The binder covered a largely helical surface of solanesyl diphosphate synthase from flowering plants (Mesangiospermae): a long hydrophobic stretch with charged and polar side chains at one end. All structures and binding outcomes described here came from computation, and none was measured.

Target sequence: MHVQHGLLFAEDKTYNKTAALISNSCKAIAVLAGQTTEVQALAYQYGKYLGIAYQLIDDILDFTGTSASLGKASLSDIHQGIVTAPILFAMEEYPQLREIVEQGFDNPSDVDMVLEYLSKSQGIERTRLLAAEHAKQAADAIDALPESKDQVVLSSRQALKDLTQKFMRRTK

Starting binder sequence: RRRRRRRRDDDDDRRRDFIRDFRDLLREAVRILFGLFNFDDPDLIEFIRREVDEVLDYALRRL

Predicted structure:
Amino acid sequence: MHVQHGLLFAEDKTYNKTAALISNSCKAIAVLAGQTTEVQALAYQYGKYLGIAYQLIDDILDFTGTSASLGKASLSDIHQGIVTAPILFAMEEYPQLREIVEQGFDNPSDVDMVLEYLSKSQGIERTRLLAAEHAKQAADAIDALPESKDQVVLSSRQALKDLTQKFMRRTK
Amino acid sequence: RRRRRRRRDDDDDRRRDFIRDFRDLLREAVRILFGLFNFDDPDLIEFIRREVDEVLDYALRRL
């Protein structure tokens, strides 16, 4: 088993579970509405990218959200040994983090050291940019739908695009 | 040991907040899609909405 790729693959599986629920729900509604295979695929893509963007923002909030209670409640992922995108990006900037992460945070000071590297890194900001990219891909899927002049369809398209941005500005 | 219980209580609260917010996001997307695809059968809309909610509740409880 390849440990370094195993951590990345585990994160992919988590994102896939979240995205799969939304993407399949969106596709199912298009199927039940009798939409073409093209529209069904676009509905699936919308849900997939929306779910990935949502999960990436949730990962950021584990480090920055006030529900994490200033250091006591934050870091639930790290304390469970779960490595998310902000830490993965920080490891690219600070390779010395790889040993700490691969050891599974054996020492009590390891968490503090990881947080110090994270604070110096662009890990959170790069994660936010990745979430924004996926939110844009979700909006692009809506823009790819067949043209319509129906005002309910047009307002619904805009509402779906607005939804991709609703959670992106959460700081709490 | 008291700190472990507080941390576990905080972790449970965070998981509940995640589940609630995720459910709200998915419910909103589903509601808008009914409009997008011009569903005009209120009984079918309600049936589909209930089935999706049940699947969501089941799936979210297993996260």
């Amino acid at each position: 088993m390849h440990v370094q790729h195993g951590l990345l693959f585990a994160e992919d599986k988590t994102y896939n579970k979240t995205a799969a629920l939304i993407s399949n729900s969106c596709k199912a509604i298009a199927v039940l509405a009798g939409q073409t295979t093209e529209v069904q695929a676009l509905a699936y893509q919308y849900g997939k990218y929306l779910g990935i963007a949502y999960q990436l923002i949730d990962d950021i909030l584990d480090f920055t959200g006030t529900s994490a209670s200033l250091g006591k409640a934050s870091l639930s992922d790290i304390h469970q040994g779960i490595v998310t995108a902000p830490i993965l990006f920080a490891m690219e900037e600070y390779p010395q983090l790889r040993e700490i992460v691969e050891q599974g945070f054996d020492n009590p000071s390891d968490v503090d050291m990881v947080l110090e590297y994270l604070s110096k890194s662009q890990g959170i900001e790069r994660t936010r940019l990745l979430a924004a990219e996926h939110a844009k891909q979700a909006a692009d899927a809506i823009d790819a739908l067949p043209e319509s002049k129906d005002q309910v369809v047009l307002s619904s398209r805009q509402a779906l695009k607005d939804l991709t941005q609703k959670f992106m500005r959460r700081t709490k | 040991r008291r700190r472990r219980r507080r941390r576990r209580d905080d972790d449970d609260d965070r998981r509940r907040d995640f589940i609630r917010d995720f459910r709200d996001l998915l419910r909103e997307a589903v509601r808008i899609l009914f409009g997008l695809f011009n569903f005009d059968d209120p009984d079918l809309i309600e049936f589909i909405r209930r089935e999706v909610d049940e699947v969501l509740d089941y799936a979210l409880r297993r996260l």

The binder's first helix supplied most of the interface. Its R14 paired with target D58 and D62, its F22 and L25 lay against target Y54, and its L33 and F37 gathered around target I29. A loop and a second helix added contacts around target L32. Each design made replacements in the parent, meaning the best binder so far.

## Design 1: D21L/A59F

Binder D21 formed a salt bridge with target R170, while A59, on the second helix, had no consistent partner. The variant's predicted binding was on par with that of the parent, which was kept. L21 of the binder rested on target Y54, and F59 reached target K17 and L21. The new packing may have offset the lost charge pair.

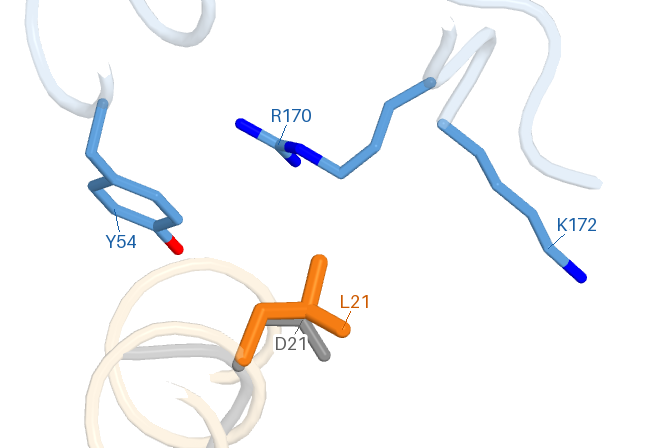
D21L with target Y54, R170 and K172, showing the old side chain in gray, the new one in orange and target residues in blue. Throughout, dashed lines are the polar contacts of just the one model drawn; a bond that most other predictions lack is treated as absent in the text.

## Design 2: R7Q/L26F

Binder R7 made no lasting contact, and L26 lay against target L21 and I22. The model estimated that the pair diminished binding, so it was dropped. Q7 hydrogen-bonded to target H79, and F26 met target I22 and S25 but left L21. The ring may have fitted less well than leucine, although its effect was not isolated.

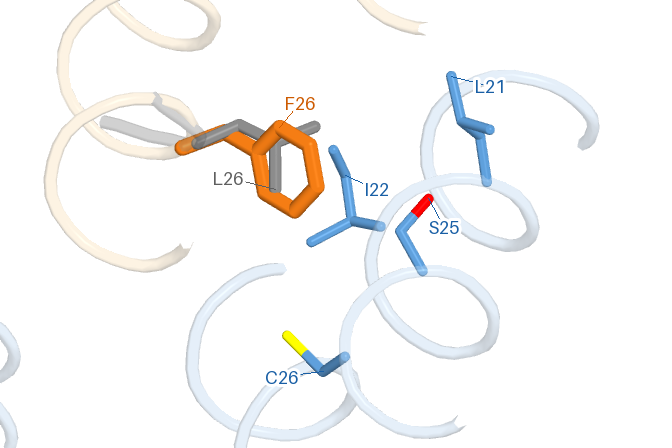
L26F with target L21, I22, S25 and C26.

## Design 3: F34W/A59L

Binder F34 rested on target I29, and A59 had no regular partner. With F34W/A59L introduced, predicted affinity fell, and the parent stayed. W34 touched target I29 and L32, L59 remained unengaged, and binder E28 gained a salt bridge to target K166. These added contacts did not explain the decline.

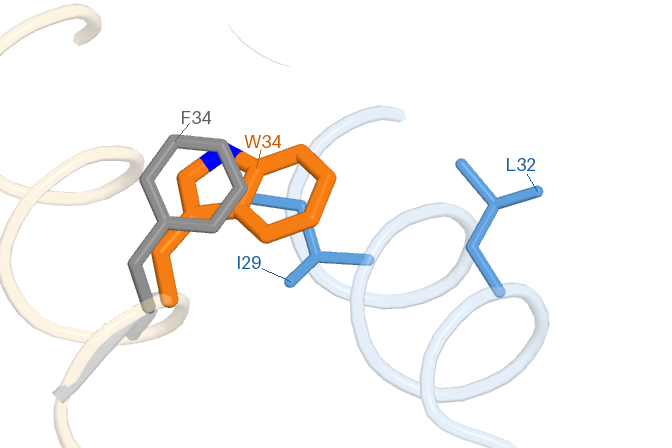
F34W beside target I29 and L32.

## Design 4: F37W/L56R

Binder F37 sat among target I29, A30, A33, Q35 and V39, while L56 grazed target L21. Placed in the parent, F37W/L56R shifted predicted binding sharply for the worse and was discarded. The model could not place the variant reliably. Tryptophan may have overfilled the pocket, or arginine may have brought charge too near a nonpolar surface.

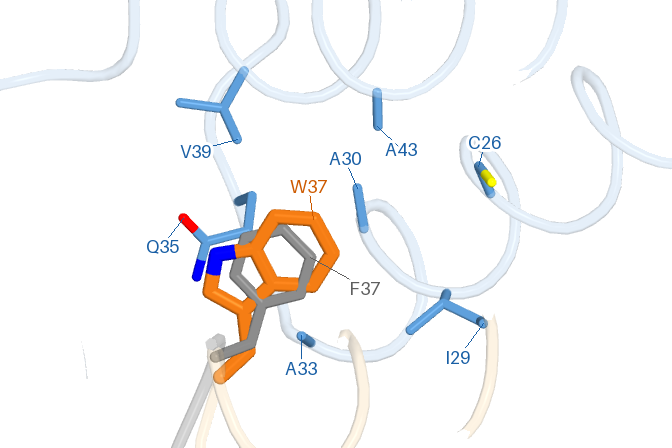
F37W with target I29, A30, A33, Q35 and V39.

## Design 5: L25V/A29K

Binder L25 contacted target L50, Y54, L163 and F167, and A29 lightly touched target L160 and L163. Predicted affinity fell far below that of the parent, which was retained. No dependable pose emerged. Valine plausibly left the hydrophobic cluster underfilled, and lysine may have lacked room beside the target leucines.

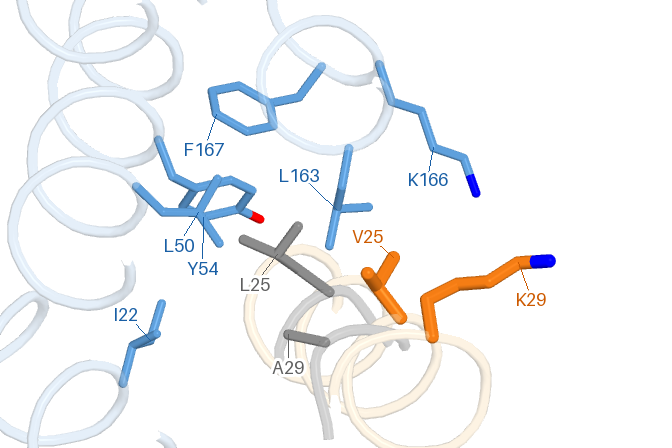
L25V/A29K laid onto the parent's pose, with target L50, Y54, L163 and F167.

## Design 6: L33V/L36I

Binder L33 nestled against target C26, I29 and L160. L36 touched target L145, V153 and S156, with a backbone hydrogen bond to that serine. The variant's computed binding was far weaker than the parent's, and it was rejected. Its placement was uncertain, but both new side chains branch at the beta carbon, which could have spoiled the fit or destabilized the helix.

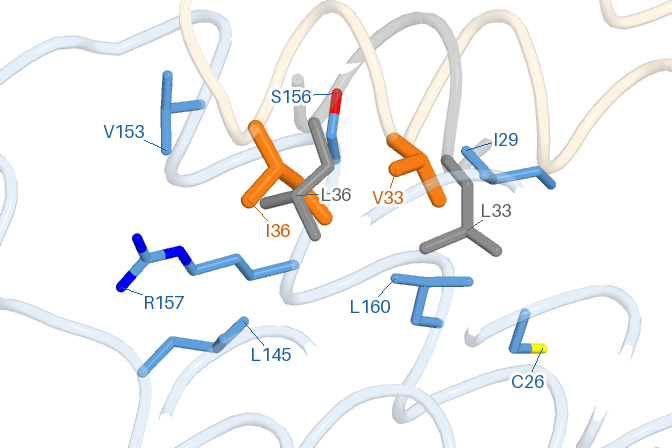
L33V/L36I with target C26, I29, L145, V153, S156 and L160.

## Design 7: R14S/A59W

Binder R14 made salt bridges to target D58 and D62 and a hydrogen bond to S76, whereas A59 lacked a stable contact. The model estimated little change in binding, so the parent stood. S14 touched target A73, and W59 lay on target L21. Either the salt bridges contributed little, or tryptophan compensated for their loss.

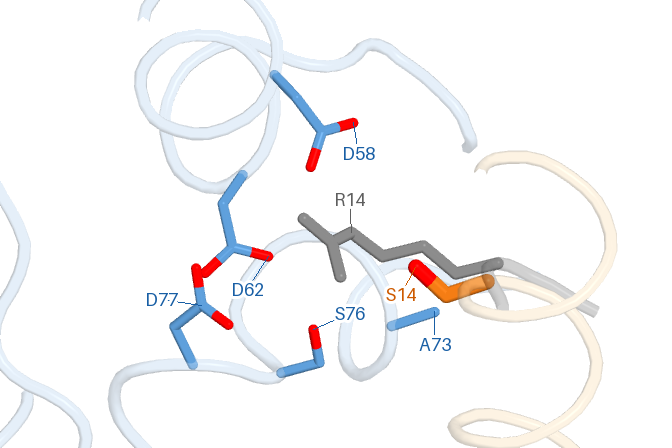
R14S with target D58, D62, A73 and S76.

## Design 8: L26K/G35Y

Binder L26 contacted target L21 and I22, and G35 skimmed target V152 and S156. With both replacements introduced, predicted affinity held about steady, and neither was kept. K26 lay against target I22 and S25, while Y35 stayed peripheral. Binder L60 gained contact with target L21, and F22 lost its backbone hydrogen bond to target Y54. Position 26 apparently tolerated a charge.

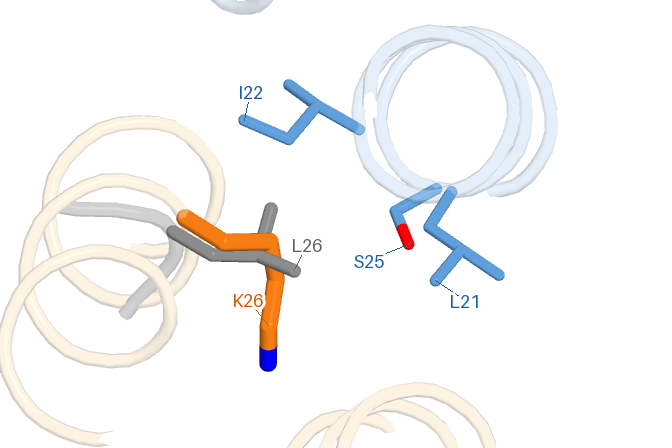
L26K beside target L21, I22 and S25.

## Design 9: A29D/I32F

Binder A29 just reached target L160 and L163, and I32 rested on target S156, A159 and L160. In the parent, A29D/I32F caused a large unfavorable shift in modelled binding and was set aside. No trustworthy complex was obtained. A carboxylate buried beside leucines or crowding by the larger ring could each have been responsible.

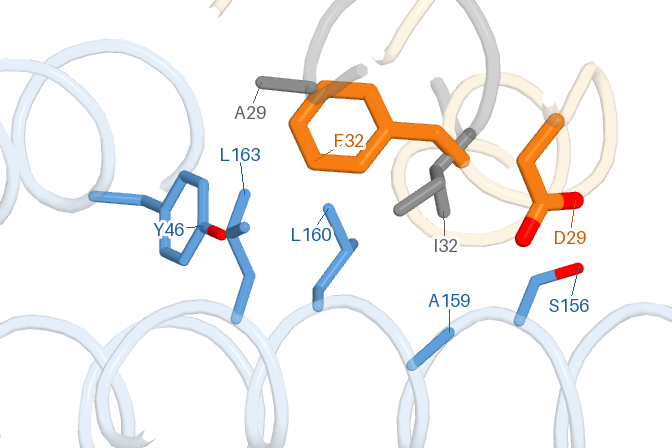
A29D/I32F with target S156, A159, L160 and L163.

## Design 10: R7G/D10A

In the binder's highly charged opening segment, R7 had no settled partner and D10 touched target A73. Predicted affinity stayed roughly level, leaving the parent in place. Neither new residue held a contact, suggesting that the one to target A73 mattered little.

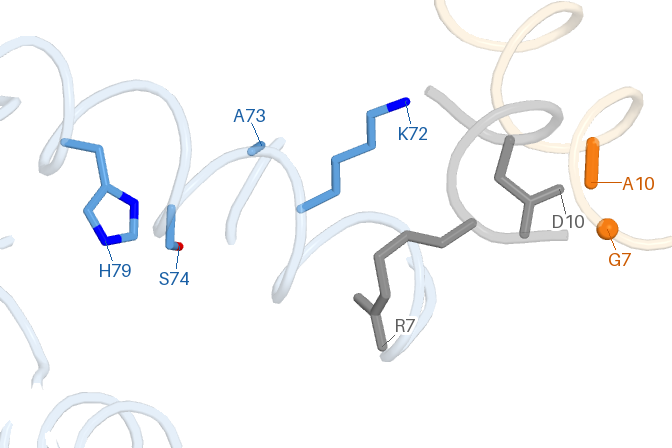
R7G/D10A with target K72, A73, S74 and H79.

## Design 11: R7G/D11A

The unengaged binder R7 was replaced along with D11, which brushed target A73, S76 and Q80. Computed binding was comparable to the parent's, and the pair was not adopted. G7 found no partner, A11 still brushed target S76 and Q80, and binder R14 lost its packing against target D62. Both replaced side chains seemed dispensable.

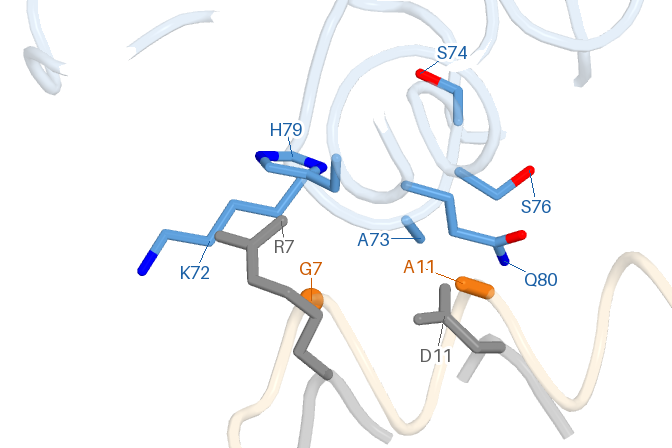
R7G/D11A with target A73, S76, H79 and Q80.

## Design 12: F18Q/D21E

Binder F18 lay against target Y54 and D58, and D21 paired with target R170. The model estimated that F18Q/D21E weakened binding, so the parent remained. E21 preserved the salt bridge, but Q18 only grazed target D58, and binder R14 exchanged its contacts with target D62 for packing on S74. Lost aromatic packing was a plausible cause, though untested alone.

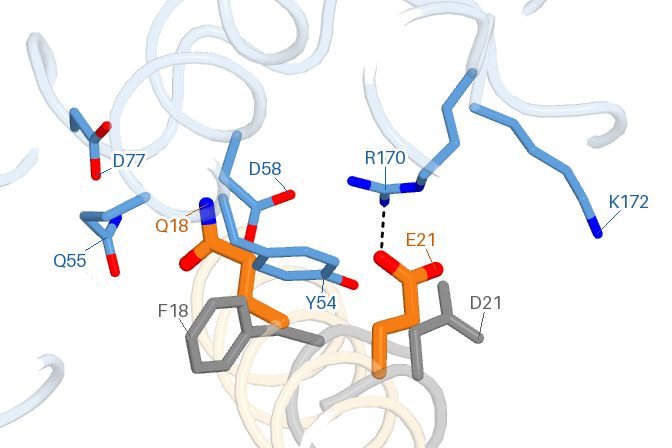
F18Q/D21E with target Y54, Q55, D58 and R170.

## Design 13: L26D/L56V

Binder L26 sat on target L21 and I22, and L56 made marginal contact with target L21. With L26D/L56V introduced, predicted affinity rose, and this design became the parent. D26 still touched target I22 and hydrogen-bonded to S25, while V56 had no persistent contact. Binder L25 gained target I22, and F22 lost its backbone hydrogen bond to target Y54. Pairing a short acceptor with the serine hydroxyl may have helped, but the two replacements were not separated.

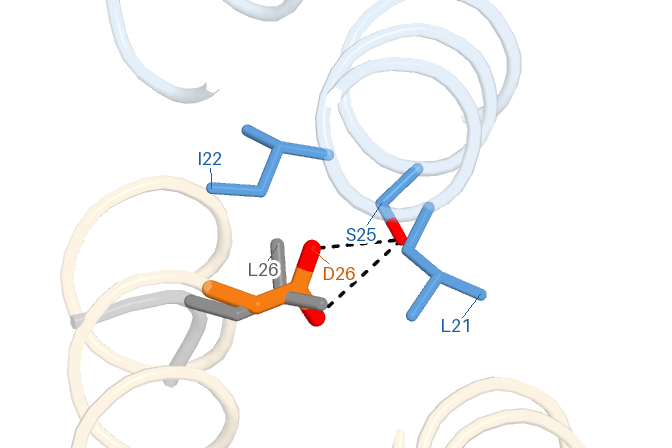
L26D beside target L21, I22 and S25.

## Design 14: D21Y/G35R

In the new parent, binder D21 only skimmed target Y54, as G35 did target V152 and S156. Adding D21Y/G35R shifted predicted binding steeply downward, and both were dropped. The pose was unresolved, and the slight original contacts offered no explanation. Larger residues had been tolerated at both positions in other designs, so bulk alone was an unconvincing reason.

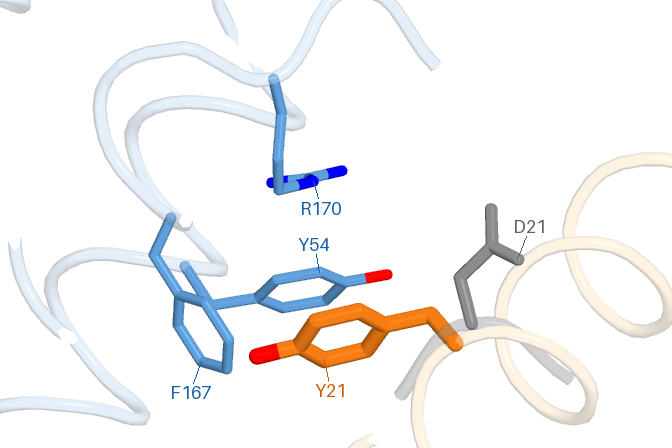
D21Y with target Y54, F167 and R170.

## Design 15: E28M/F34I

Binder E28 leaned on target L163 and formed a salt bridge with K166, while F34 covered target I29. Predicted affinity fell greatly relative to the parent, which was kept. M28 and I34 retained those packing partners, but the salt bridge vanished, as did the backbone hydrogen bond between binder L36 and target S156. Binder R14 regained a hydrogen bond to target S76. The lost polar links, or a beta-branched residue late in the helix, may have been costly.

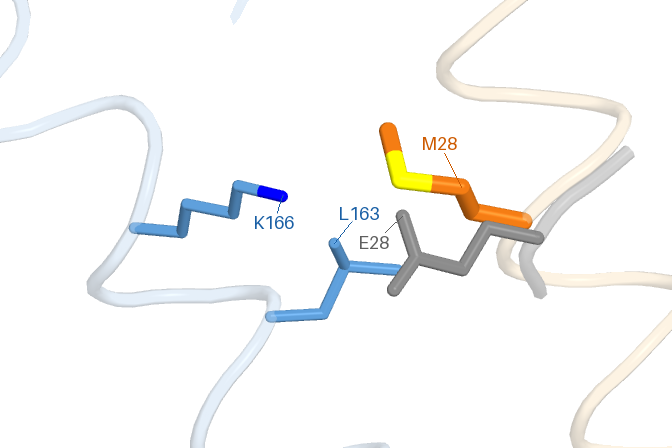
E28M beside target L163 and K166.

## Design 16: R14L/I32V

Binder R14 now only brushed target D62, S74 and S76, whereas I32 sat against target S156, A159 and L160. The variant's modelled binding was much weaker than the parent's, and it was discarded. It could not be positioned with confidence. Because losing R14 had been tolerated in design 7, suspicion fell on the shorter V32, without proof.

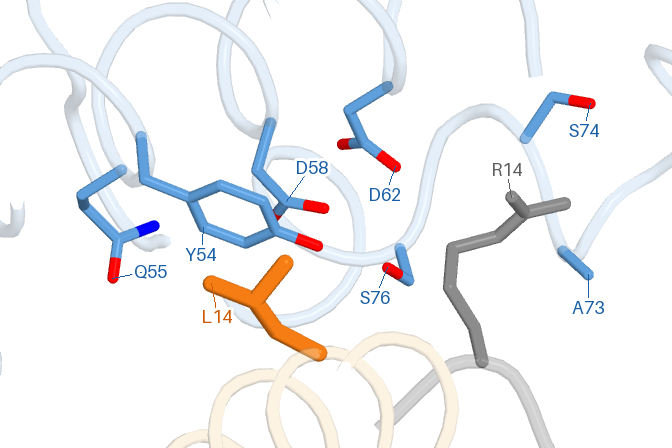
R14L laid onto the parent's pose, with target D58, D62, S74 and S76.

## Design 17: F22L/D26L

Binder F22 contacted target T18, L21, I22, G51 and Y54, while D26 touched target I22 and hydrogen-bonded to S25. The model estimated that the pair reduced binding, so the parent stayed. L22 kept target T18, I22 and Y54, adding a backbone hydrogen bond to the tyrosine. L26 returned to target L21 and I22, and binder L25 lost target I22. Giving up the bond to target S25 may have contributed to the decline.

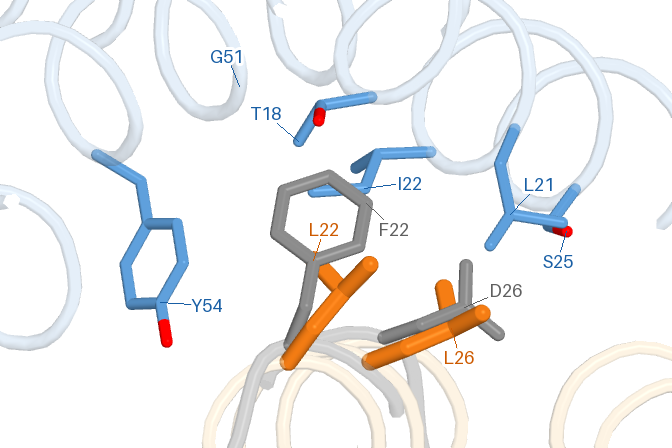
F22L/D26L with target T18, L21, I22, S25 and Y54.

## Design 18: F22L/R62Y

Binder F22, spanning the same patch from target T18 to Y54, was replaced together with R62, which grazed target K17. With F22L/R62Y introduced, predicted affinity rose, and both were carried forward. L22 contacted target T18, I22 and Y54, and Y62 made a backbone hydrogen bond with target K17. Binder D26 moved its packing from target I22 to L21, which V56 also reached. The contrast with design 17 suggested that keeping D26, adding Y62, or both mattered, while the effect of F22L itself remained unknown.

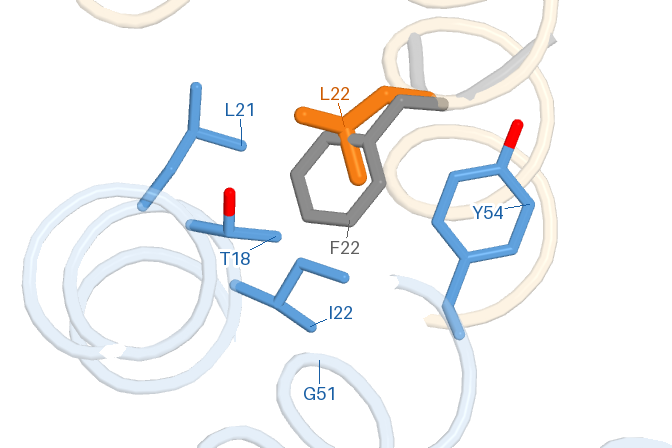
F22L with target T18, L21, I22, G51 and Y54.

## What the predictions favored

Design 18 was the best overall. It carried F22L/L26D/L56V/R62Y and was predicted to bind far better than the starting binder, with a confidently modelled interface.

Final binder sequence: RRRRRRRRDDDDDRRRDFIRDLRDLDREAVRILFGLFNFDDPDLIEFIRREVDEVVDYALRYL

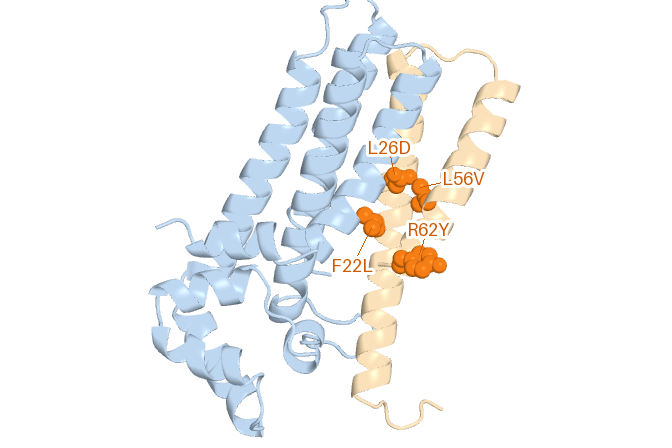
The final complex, with the target in pale blue, the binder in pale orange and side chains that differ from the start as orange spheres.

The predictions favored a closely fitted hydrophobic face on the binder's first helix: leucine at 25, 33 and 36, isoleucine at 32, phenylalanine at 37 and a small alanine at 29. Every design that altered this set fared far worse, although paired replacements left individual contributions uncertain. Phenylalanine at 18 and 34 and glutamate at 28 also appeared worth keeping, while position 22 accommodated phenylalanine or leucine.

Predicted gains came beside that face, in designs with aspartate at binder position 26 bonding to target S25 and, in the best, a second helix lying along target K17 and L21. Binder positions 7, 10 and 11 seemed to demand little. The predictions argued against charge at 29, larger rings at 26, 32, 34 or 37, and even conservative exchanges among leucine, isoleucine and valine within the hydrophobic face.